Student: The target is Protein S100 from Acipenser, the sturgeon genus, and the binder is a nanobody. Each chain is numbered sequentially from its first residue.
Target sequence: MSQLEGAMATIVSVFYKYAGKEGNQQTLSNVELKDLIKNELSKYLGNPKDQGSVDAIMKKLDDNKDGQVDFNEYLVLIGAITMLSNAMKDQKKK
Starting nanobody: QVQLAESGGGLVQAGGSLRLSCAASGRTSDLDAMGWFRQAPGKERDFVAGIYILGGNTYYADSVKGRFTITRDNYKNTLYLQMDSLKPEDTAVYYCKGVGLRLRENRVDTVWGQGTLVTVSS

Computed backbone of the complex, before any changes:
């Protein structure tokens, strides 16, 4: 398995690790998204319990306004964080 | 939409200290990260230090860890770089960079300051 294929599998598995703890196994609730950010993305987004812009992130990601983030919306977040990290040269090989 | 203005550069002896400032103005809420880069004569512009604004998390190039400290004043929208234990190889033009995510447009917007010269003499 290539390094890129492994990274893609990890992105998928992280989503489902948090999705469905509180019902819908195909989407992230507000609580589940906050847990994902806290445990997996805190370097970039901080601690959601401080009420920072997590509500703003949820609003931007929740395209159908049902209070749930589906996998496609999660990928938008992952892509955005990746673009931010790349622009800031957070990858030392650059 | 966002303007960055660096200050604080100058001539300093090896082992000395200097503090750079970068004042951000305009739509500063559009920024998601800020950082310092530097360019020595004949070299590429290299990363020095960065901060993610929402979480406040900082990170550094290996060559400056333990000597440089990046901080940000949220009320003044000003980024700082405290440079201690300066070495001649730190001589460069130091640039402030701001980056904003445009999620709906699937891109990042980058803004640079004009740069401030730091010269470290031995």
């Amino acid at each position: 398995m290539s390094q890129l294929e492994g990274a893609m599998a990890t992105i998928v598995s992280v989503f489902y690790k948090y999705a469905g703890k509180e019902g819908n196994q195909q989407t992230l609730s507000n609580v589940e998204l906050k847990d994902l950010i806290k445990n997996e993305l805190s370097k970039y987004l901080g601690n959601p319990k401080d009420q920072g812009s997590v509500d703003a992130i949820m609003k931007k990601l929740d395209d159908n306004k049902d209070g749930q983030v589906d996998f496609n919306e999660y990928l938008v977040l992952i892509g955005a964080i990746t673009m931010l990290s790349n622009a800031m040269k957070d990858q030392k090989k650059k | 939409q966002v303007q960055l203005a660096e200050s604080g550069g100058g001539l300093v002896q090896a082992g000395g200290s200097l503090r750079l400032s970068c004042a951000a103005s305009g739509r500063t809420s559009d920024l998601d990260a800020m950082g310092w880069f530097r360019q020595a004569p004949g070299k590429e512009r290299d990363f020095v230090a960065g901060i993610y604004i929402l979480g406040g998390n900082t990170y550094y190039a290996d060559s400056v860890k333990g000597r440089f400290t990046i901080t940000r004043d949220n009320y003044k929208n000003t980024l700082y770089l405290q440079m201690d234990s300066l070495k001649p190889e730190d001589t460069a033009v130091y640039y402030c960079k701001g980056v904003g995510l445009r999620l709906r447009e699937n891109r990042v917007d980058t803004v640079w300051g004009q740069g401030t010269l730091v010269t470290v003499s031995s």
What kind of target is this, and where does the nanobody sit?

Tutor: S100 proteins are small, mostly helical, calcium-binding proteins. The structures and binding effects we discuss are all computed predictions, not measurements. In the starting model, the nanobody covers a largely greasy surface. Its third binding loop, CDR3, supplies Val99, Leu101, Leu103 and Val108, which lie against the target's Lys60, Ala80, Met83, Leu84, Ala87 and Met88. CDR2 works nearer the edge: Tyr52 and Leu54 reach the target's Lys43, Tyr44 and Leu45, Tyr52 also hydrogen-bonds to Asp90, and Tyr59 hydrogen-bonds to the backbone of Met88. This is the first working design.

Student: Take a variant with two substitutions, lysine in place of Tyr59 and lysine in place of Val99. How does it compare?

Tutor: It is a much poorer predicted binder, so both original residues stay. Val99 nestles among the target's Leu84, Ala87 and Met88, while Tyr59 bonds to the Met88 backbone and touches Asp90. With both lysines in, the model finds no dependable placement. Lysine's charge probably suits the greasy surroundings of Val99 badly, but the pair can't be separated.

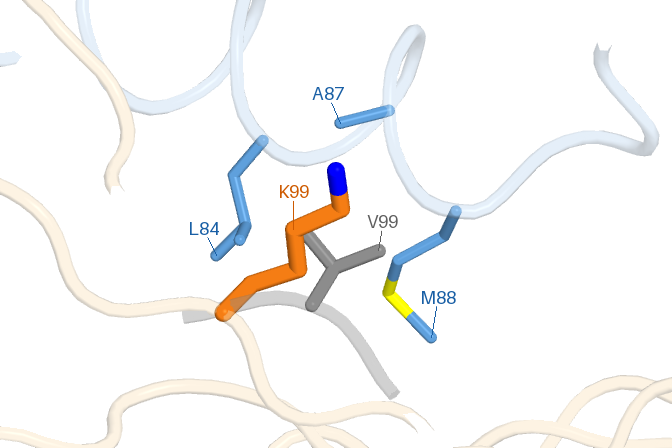
Lysine (orange) in place of Val99 (gray), with the target's Leu84, Ala87 and Met88 in blue. Each close-up shows one of several predicted models, with close polar atoms joined by dashes; the discussion ignores those that don't recur across predictions.

Student: What about glutamine in place of Gly35 together with arginine in place of Leu54?

Tutor: Predicted affinity falls sharply, and neither substitution is kept. Gly35 only grazes the target's Met88, whereas Leu54 rests on Leu45 and Ser53. The new complex isn't predicted reliably enough to read its contacts. Swapping a greasy side chain for a charged one beside Leu45 may contribute, though the larger residue at 35 could matter too.

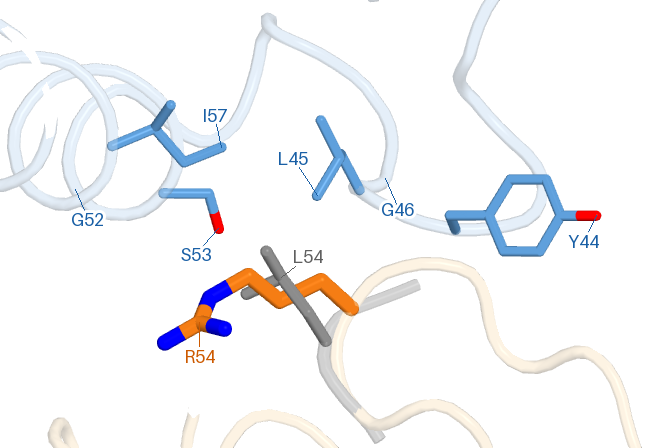
Arginine in place of Leu54, near the target's Tyr44, Leu45, Gly46, Gly52, Ser53 and Ile57.

Student: Gly50 is in CDR2, just brushing the target's Met88. What does tryptophan in place of Gly50 do?

Tutor: It is predicted to weaken binding, so the glycine remains. The model loses its firm placement of the nanobody, leaving no new contacts to interpret. The likely problem is size: glycine has no side chain, and tryptophan has the largest of all.

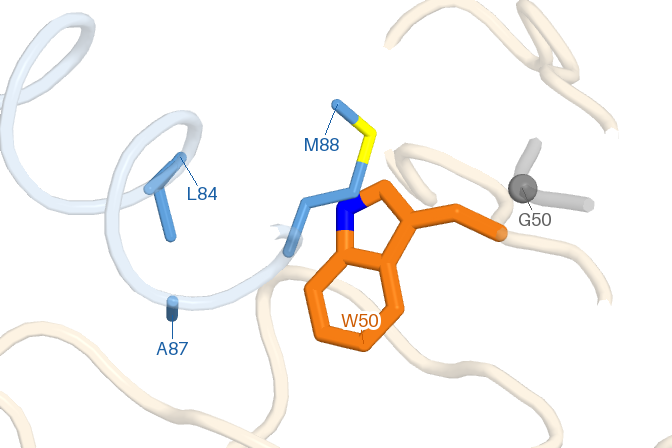
Tryptophan in place of Gly50, with the target's Leu84, Ala87 and Met88.

Student: Now a gentler change in CDR3: leucine in place of Val99. Both are greasy.

Tutor: This variant is still a poorer predicted binder than the working design, which keeps Val99. Leucine meets the same three target residues, Leu84, Ala87 and Met88, but elsewhere Leu54 lets go of the target's Leu45. Perhaps the slightly larger side chain disturbs the fit, though the contacts don't settle it.

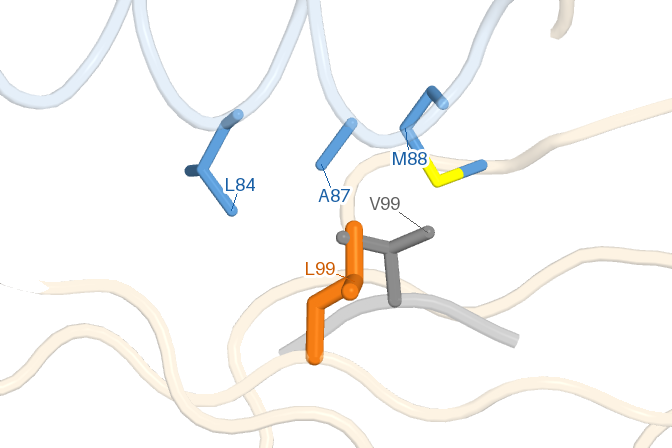
Leucine in place of Val99, with the target's Leu84, Ala87 and Met88.

Student: Asn57 in CDR2 lies against the target's Lys43. What follows from phenylalanine in place of Asn57?

Tutor: Predicted affinity rises, and Phe57 joins the working design. The partner is unchanged: phenylalanine also lies against Lys43. An aromatic ring may simply suit lysine's long, positively charged side chain better than small, polar asparagine does. As the only substitution here, it earns the credit.

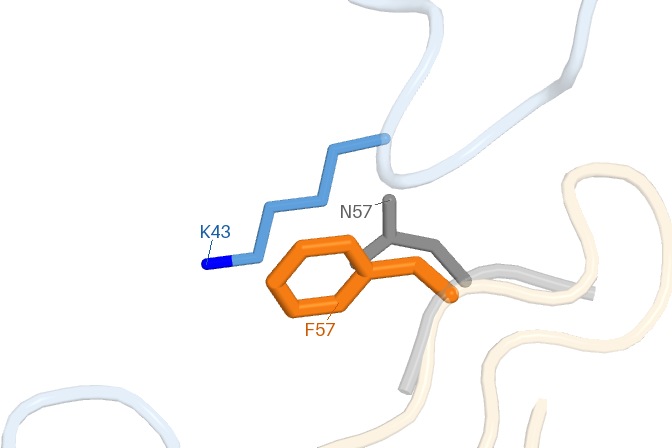
Phenylalanine in place of Asn57, beside the target's Lys43.

Student: Consider four at once: phenylalanine in place of Tyr52, asparagine in place of Phe57, glycine in place of Asn106 and alanine in place of Val108.

Tutor: Together they are predicted to weaken binding greatly, and none is carried forward. Tyr52 had touched the target's Lys43, Tyr44, Leu84, Met88 and Asp90, with a hydrogen bond to Asp90. Phe52 keeps only Tyr44 and Leu84, adding Ser85. Asn57 does hydrogen-bond to the backbone of Ser42 and Lys43, but the whole nanobody shifts, and Tyr59 loses its contacts with Met88 and Asp90. Ala108 and Gly106 merely graze Met83. Phenylalanine lacks the hydroxyl tyrosine uses for hydrogen bonding, a plausible part of the loss.

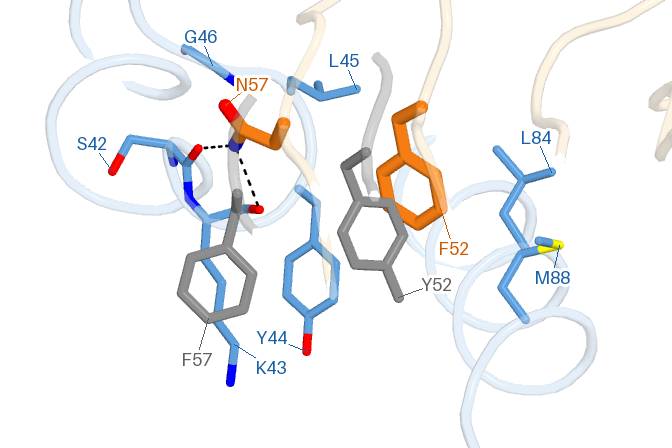
Phenylalanine in place of Tyr52 and asparagine in place of Phe57, near the target's Ser42, Lys43, Tyr44, Leu45, Gly46, Leu84 and Met88.

Student: And tyrosine in place of Leu54, glycine in place of Leu101, aspartate in place of Asn106 and lysine in place of Arg107?

Tutor: That variant is a far poorer predicted binder, so all four are dropped. Leu101 had filled space against the target's Ala80 and Leu84, and Leu54 had covered Leu45. Asn106 and Arg107 had only light contact around Met83. No trustworthy complex emerges afterwards. Glycine at 101 removes a greasy side chain, a likely cost, but its share is unknown.

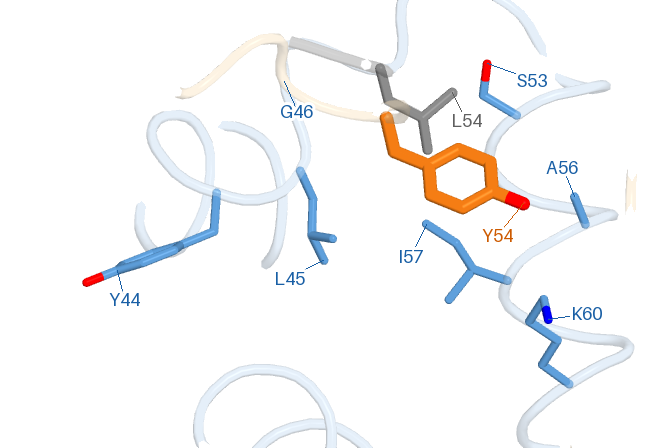
Tyrosine in place of Leu54, near the target's Tyr44, Leu45, Gly46, Ser53, Ala56, Ile57 and Lys60.

Student: Two CDR3 substitutions next: threonine in place of Val99 and asparagine in place of Leu103.

Tutor: Predicted affinity drops heavily, and Val99 and Leu103 stay. Leu103 sits on the target's Lys60, Leu61 and Ala80; Val99 faces Leu84, Ala87 and Met88. The altered nanobody has no clear predicted position. Both changes put polar groups where greasy ones had been, which probably suits this surface poorly.

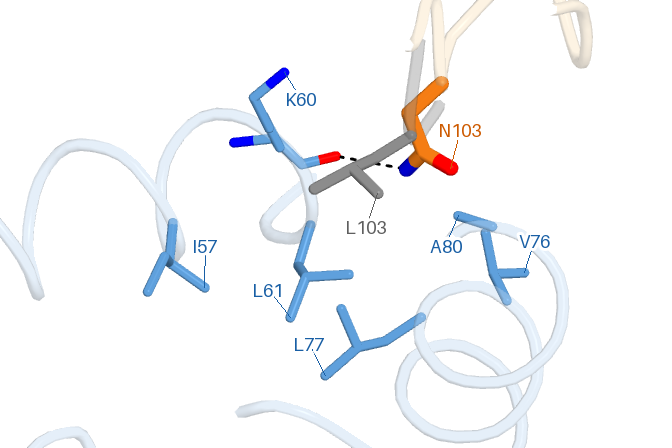
Asparagine in place of Leu103, near the target's Ile57, Lys60, Leu61, Val76, Leu77 and Ala80.

Student: How about serine in place of Gly50, arginine in place of Tyr52, methionine in place of Leu54 and serine in place of Arg107?

Tutor: The combination is predicted to weaken binding by a wide margin, and the working design is unchanged. Yet it gains polar contacts: Ser50 hydrogen-bonds to the target's Asp90, while Arg52 forms a salt bridge with Asp90 and a hydrogen bond to Ser85. Against that, Arg52 loses Lys43, Tyr44 and Met88, Met54 moves from Leu45 to Ala56 and Ile57, and Tyr59 loses its bond to the Met88 backbone as the nanobody shifts. Ser107 still only skims Met83. The new charge pairing apparently doesn't repay those losses.

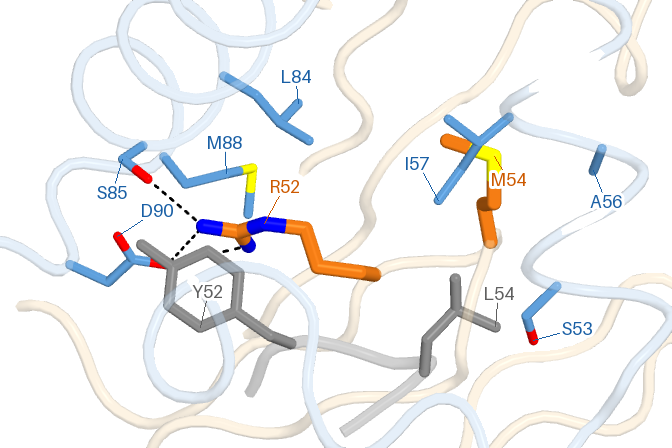
Arginine in place of Tyr52 and methionine in place of Leu54, near the target's Ser53, Ala56, Ile57, Leu84, Ser85, Met88 and Asp90.

Student: Tyr59 hasn't been changed alone yet. What does valine in place of Tyr59 do?

Tutor: It makes a poorer predicted binder, so Tyr59 stays. The hydrogen bond to the target's Met88 backbone and the contact with Asp90 vanish; Val59 touches Lys89 instead. Nearby, Tyr52 gains Ser85 but gives up Lys43 and Asp90. Valine's side chain can't hydrogen-bond, which probably explains much of the loss.

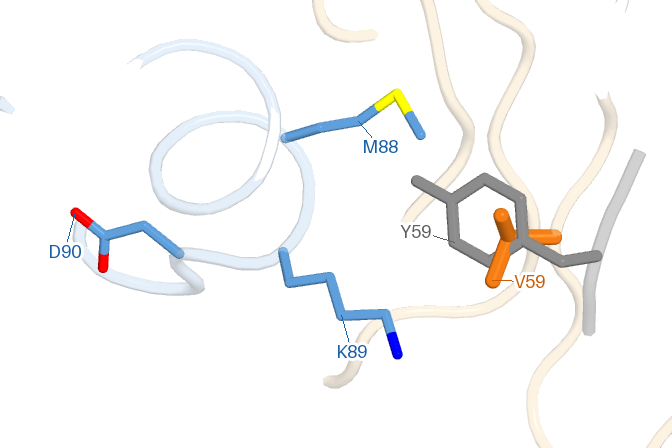
Valine in place of Tyr59, with the target's Met88, Lys89 and Asp90.

Student: Here is another four: phenylalanine in place of Leu54, tyrosine in place of Phe57, lysine in place of Tyr59 and leucine in place of Lys97.

Tutor: Predicted affinity falls a long way, and none is adopted. Tyr57 still lies on the target's Lys43, but Phe54 has only slight contact with Leu45 and Ser53. Lys59 and Leu97 lose the hydrogen bonds that Tyr59 and Lys97 made to the backbones of Met88 and Ala87. Tyr52 also loses Lys43 and its bond to Asp90, and the binder's Arg104 ends up near the target's like-charged Lys65. The missing hydrogen bonds are a reasonable suspect, but no single substitution can be blamed.

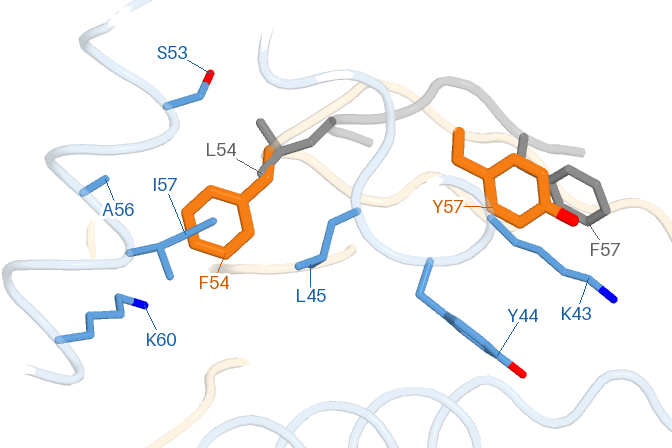
Phenylalanine in place of Leu54 and tyrosine in place of Phe57, near the target's Lys43, Tyr44, Leu45, Ser53, Ala56, Ile57 and Lys60.

Student: What of serine in place of Gly55, methionine in place of Leu101, phenylalanine in place of Leu103 and glycine in place of Asn106?

Tutor: This variant is predicted to strengthen binding, and all four enter the working design. Ser55 hydrogen-bonds to the backbone of the target's Lys43, which Gly55 had only brushed. Met101 keeps Ala80 and Leu84 and adds Ile81; Phe103 keeps Lys60, Leu61 and Ala80 and adds Leu77. Gly106 retains a faint contact with Met83 but loses Val76. Larger greasy side chains probably cover more of this surface, though the gain belongs to the set.

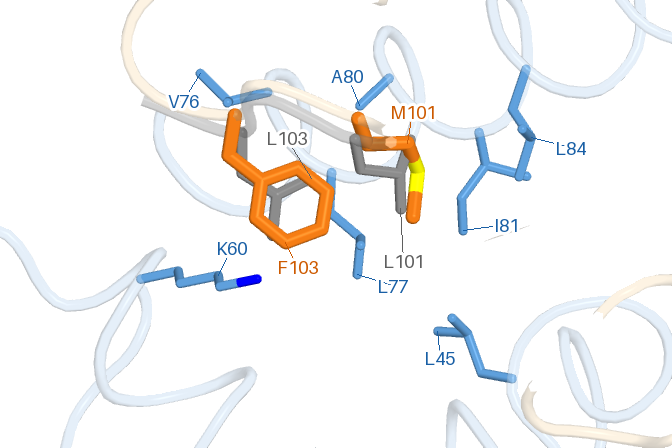
Phenylalanine in place of Leu103 and methionine in place of Leu101, near the target's Leu45, Lys60, Val76, Leu77, Ala80, Ile81 and Leu84.

Student: Then serine in place of Glu105 with alanine in place of Val108?

Tutor: Predicted affinity is about level, so the working design keeps Glu105 and Val108. Position 105 has no lasting contact with the target before or after. Ala108 still meets Met83 but no longer Leu84, as might be expected of a smaller side chain, with no clear penalty.

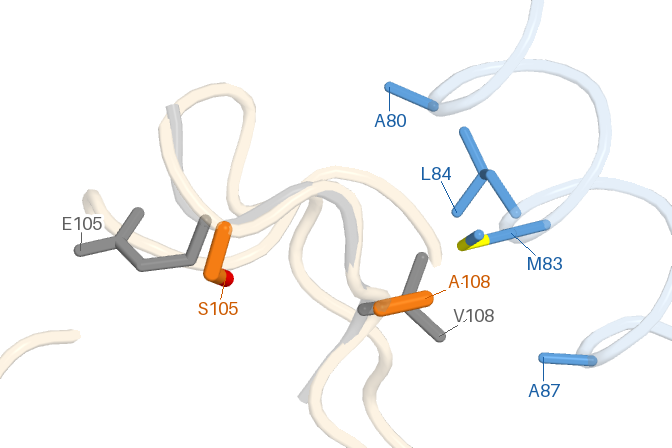
Alanine in place of Val108 and serine in place of Glu105, near the target's Ala80, Met83, Leu84 and Ala87.

Student: Next, serine in place of Asp32, threonine in place of Ser55, leucine in place of Phe57 and aspartate in place of Phe103.

Tutor: The result is a drastically poorer predicted binder, and all four are discarded. Asp32 touches the target's Leu84, Ser55 and Phe57 engage Lys43, and Phe103 spans Lys60, Leu61, Leu77 and Ala80. The prediction can't place the variant with any assurance. A charged aspartate amid Leu61, Leu77 and Ala80 looks the most troublesome, but that remains an inference.

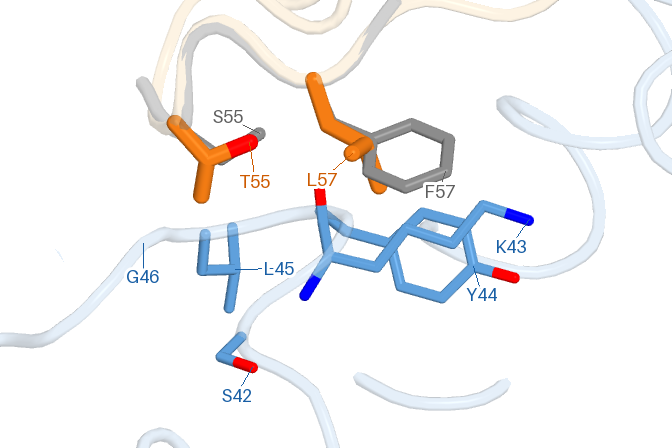
Threonine in place of Ser55 and leucine in place of Phe57, laid onto the earlier design's pose, near the target's Ser42, Lys43, Tyr44, Leu45 and Gly46.

Student: Back at Gly50, what about leucine there?

Tutor: It is predicted to weaken binding, so Gly50 stays. Leucine does gain a contact with the target's Met88, but the binder's Phe47 loses Lys89 and Tyr59 loses its hydrogen bond to the Met88 backbone. The added bulk probably disturbs its neighbors.

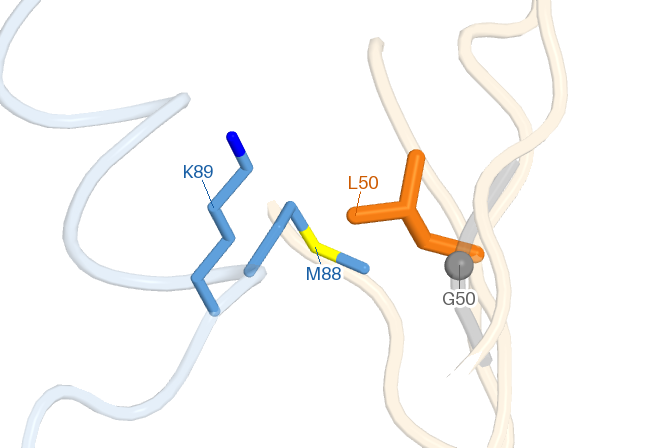
Leucine in place of Gly50, with the target's Met88 and Lys89.

Student: And aspartate in place of Ser29 alongside serine in place of Glu105?

Tutor: No clear change is predicted, and neither is carried forward. Neither position holds a steady contact with the target in either version. Phe103 picks up the target's Val76, without evident benefit.

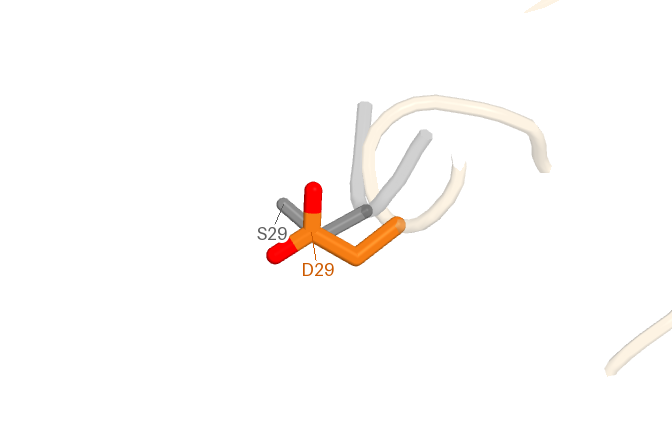
Aspartate in place of Ser29, with no target residue close enough to be drawn.

Student: Alanine in place of Val108 returns, now with tyrosine in place of Asp109. How does that pair do?

Tutor: Predicted affinity rises, and both join the working design. Ala108 keeps Met83 and loses Leu84; Tyr109 itself has no steady contact with the target. Phe103 and Arg104, however, both gain Val76. Since alanine at 108 brought no clear gain alongside serine at 105, Tyr109 may matter indirectly, but it was never tested alone.

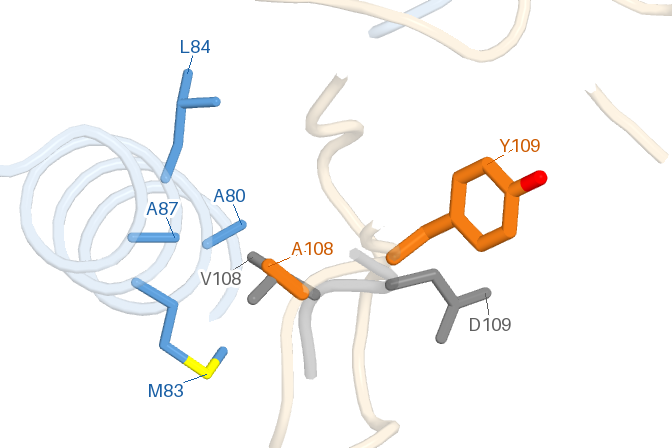
Alanine in place of Val108 and tyrosine in place of Asp109, near the target's Ala80, Met83, Leu84 and Ala87.

Student: What does isoleucine in place of Arg104 do?

Tutor: It is a poorer predicted binder, so Arg104 stays. Arginine hydrogen-bonds to the backbones of the target's Lys60 and Leu61 and lies against Val76; isoleucine keeps no steady contact. It can't replace those hydrogen bonds with its side chain, a likely reason for the loss.

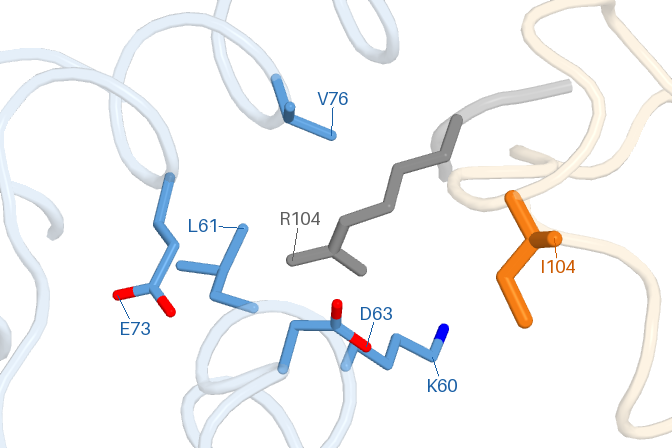
Isoleucine in place of Arg104, near the target's Lys60, Leu61, Asp63, Glu73 and Val76.

Student: So which design stands at the end?

Tutor: The best is the one carrying Ser55, Phe57, Met101, Phe103, Gly106, Ala108 and Tyr109. It is predicted to bind far more strongly than the starting nanobody.
Final nanobody: QVQLAESGGGLVQAGGSLRLSCAASGRTSDLDAMGWFRQAPGKERDFVAGIYILSGFTYYADSVKGRFTITRDNYKNTLYLQMDSLKPEDTAVYYCKGVGMRFREGRAYTVWGQGTLVTVSS

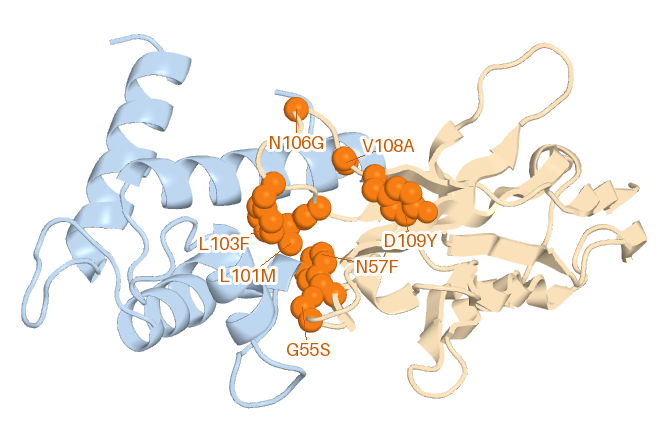
The whole final complex, with the target in pale blue, the binder in pale orange and the side chains that differ from the start as orange spheres.

Student: What does this target want from a binder?

Tutor: The predictions favor a greasy CDR3 center framed by well-placed hydrogen bonds. Val99 suits the pocket of Leu84, Ala87 and Met88; even leucine there does worse. Large greasy side chains at 101 and 103 are favored over Ala80, Leu84, Lys60 and Leu77, though methionine and phenylalanine arrived together. Arg104 should stay for the Lys60 and Leu61 backbones.

In CDR2, an aromatic ring at 57 suits Lys43, with phenylalanine the best supported. Tyr59 should keep its hydrogen bond to the Met88 backbone, and Gly50 should stay small, since tryptophan and leucine both hurt. Tyr52, Leu54 and Lys97 look worth keeping, but they were only changed in groups, so that advice is tentative. The same goes for the benefit of Ser55 and Tyr109.

What to avoid is bulk at 50, and probably charged or polar groups facing the greasy center. A new contact isn't enough by itself: leucine at 50 gained one and still lost predicted affinity.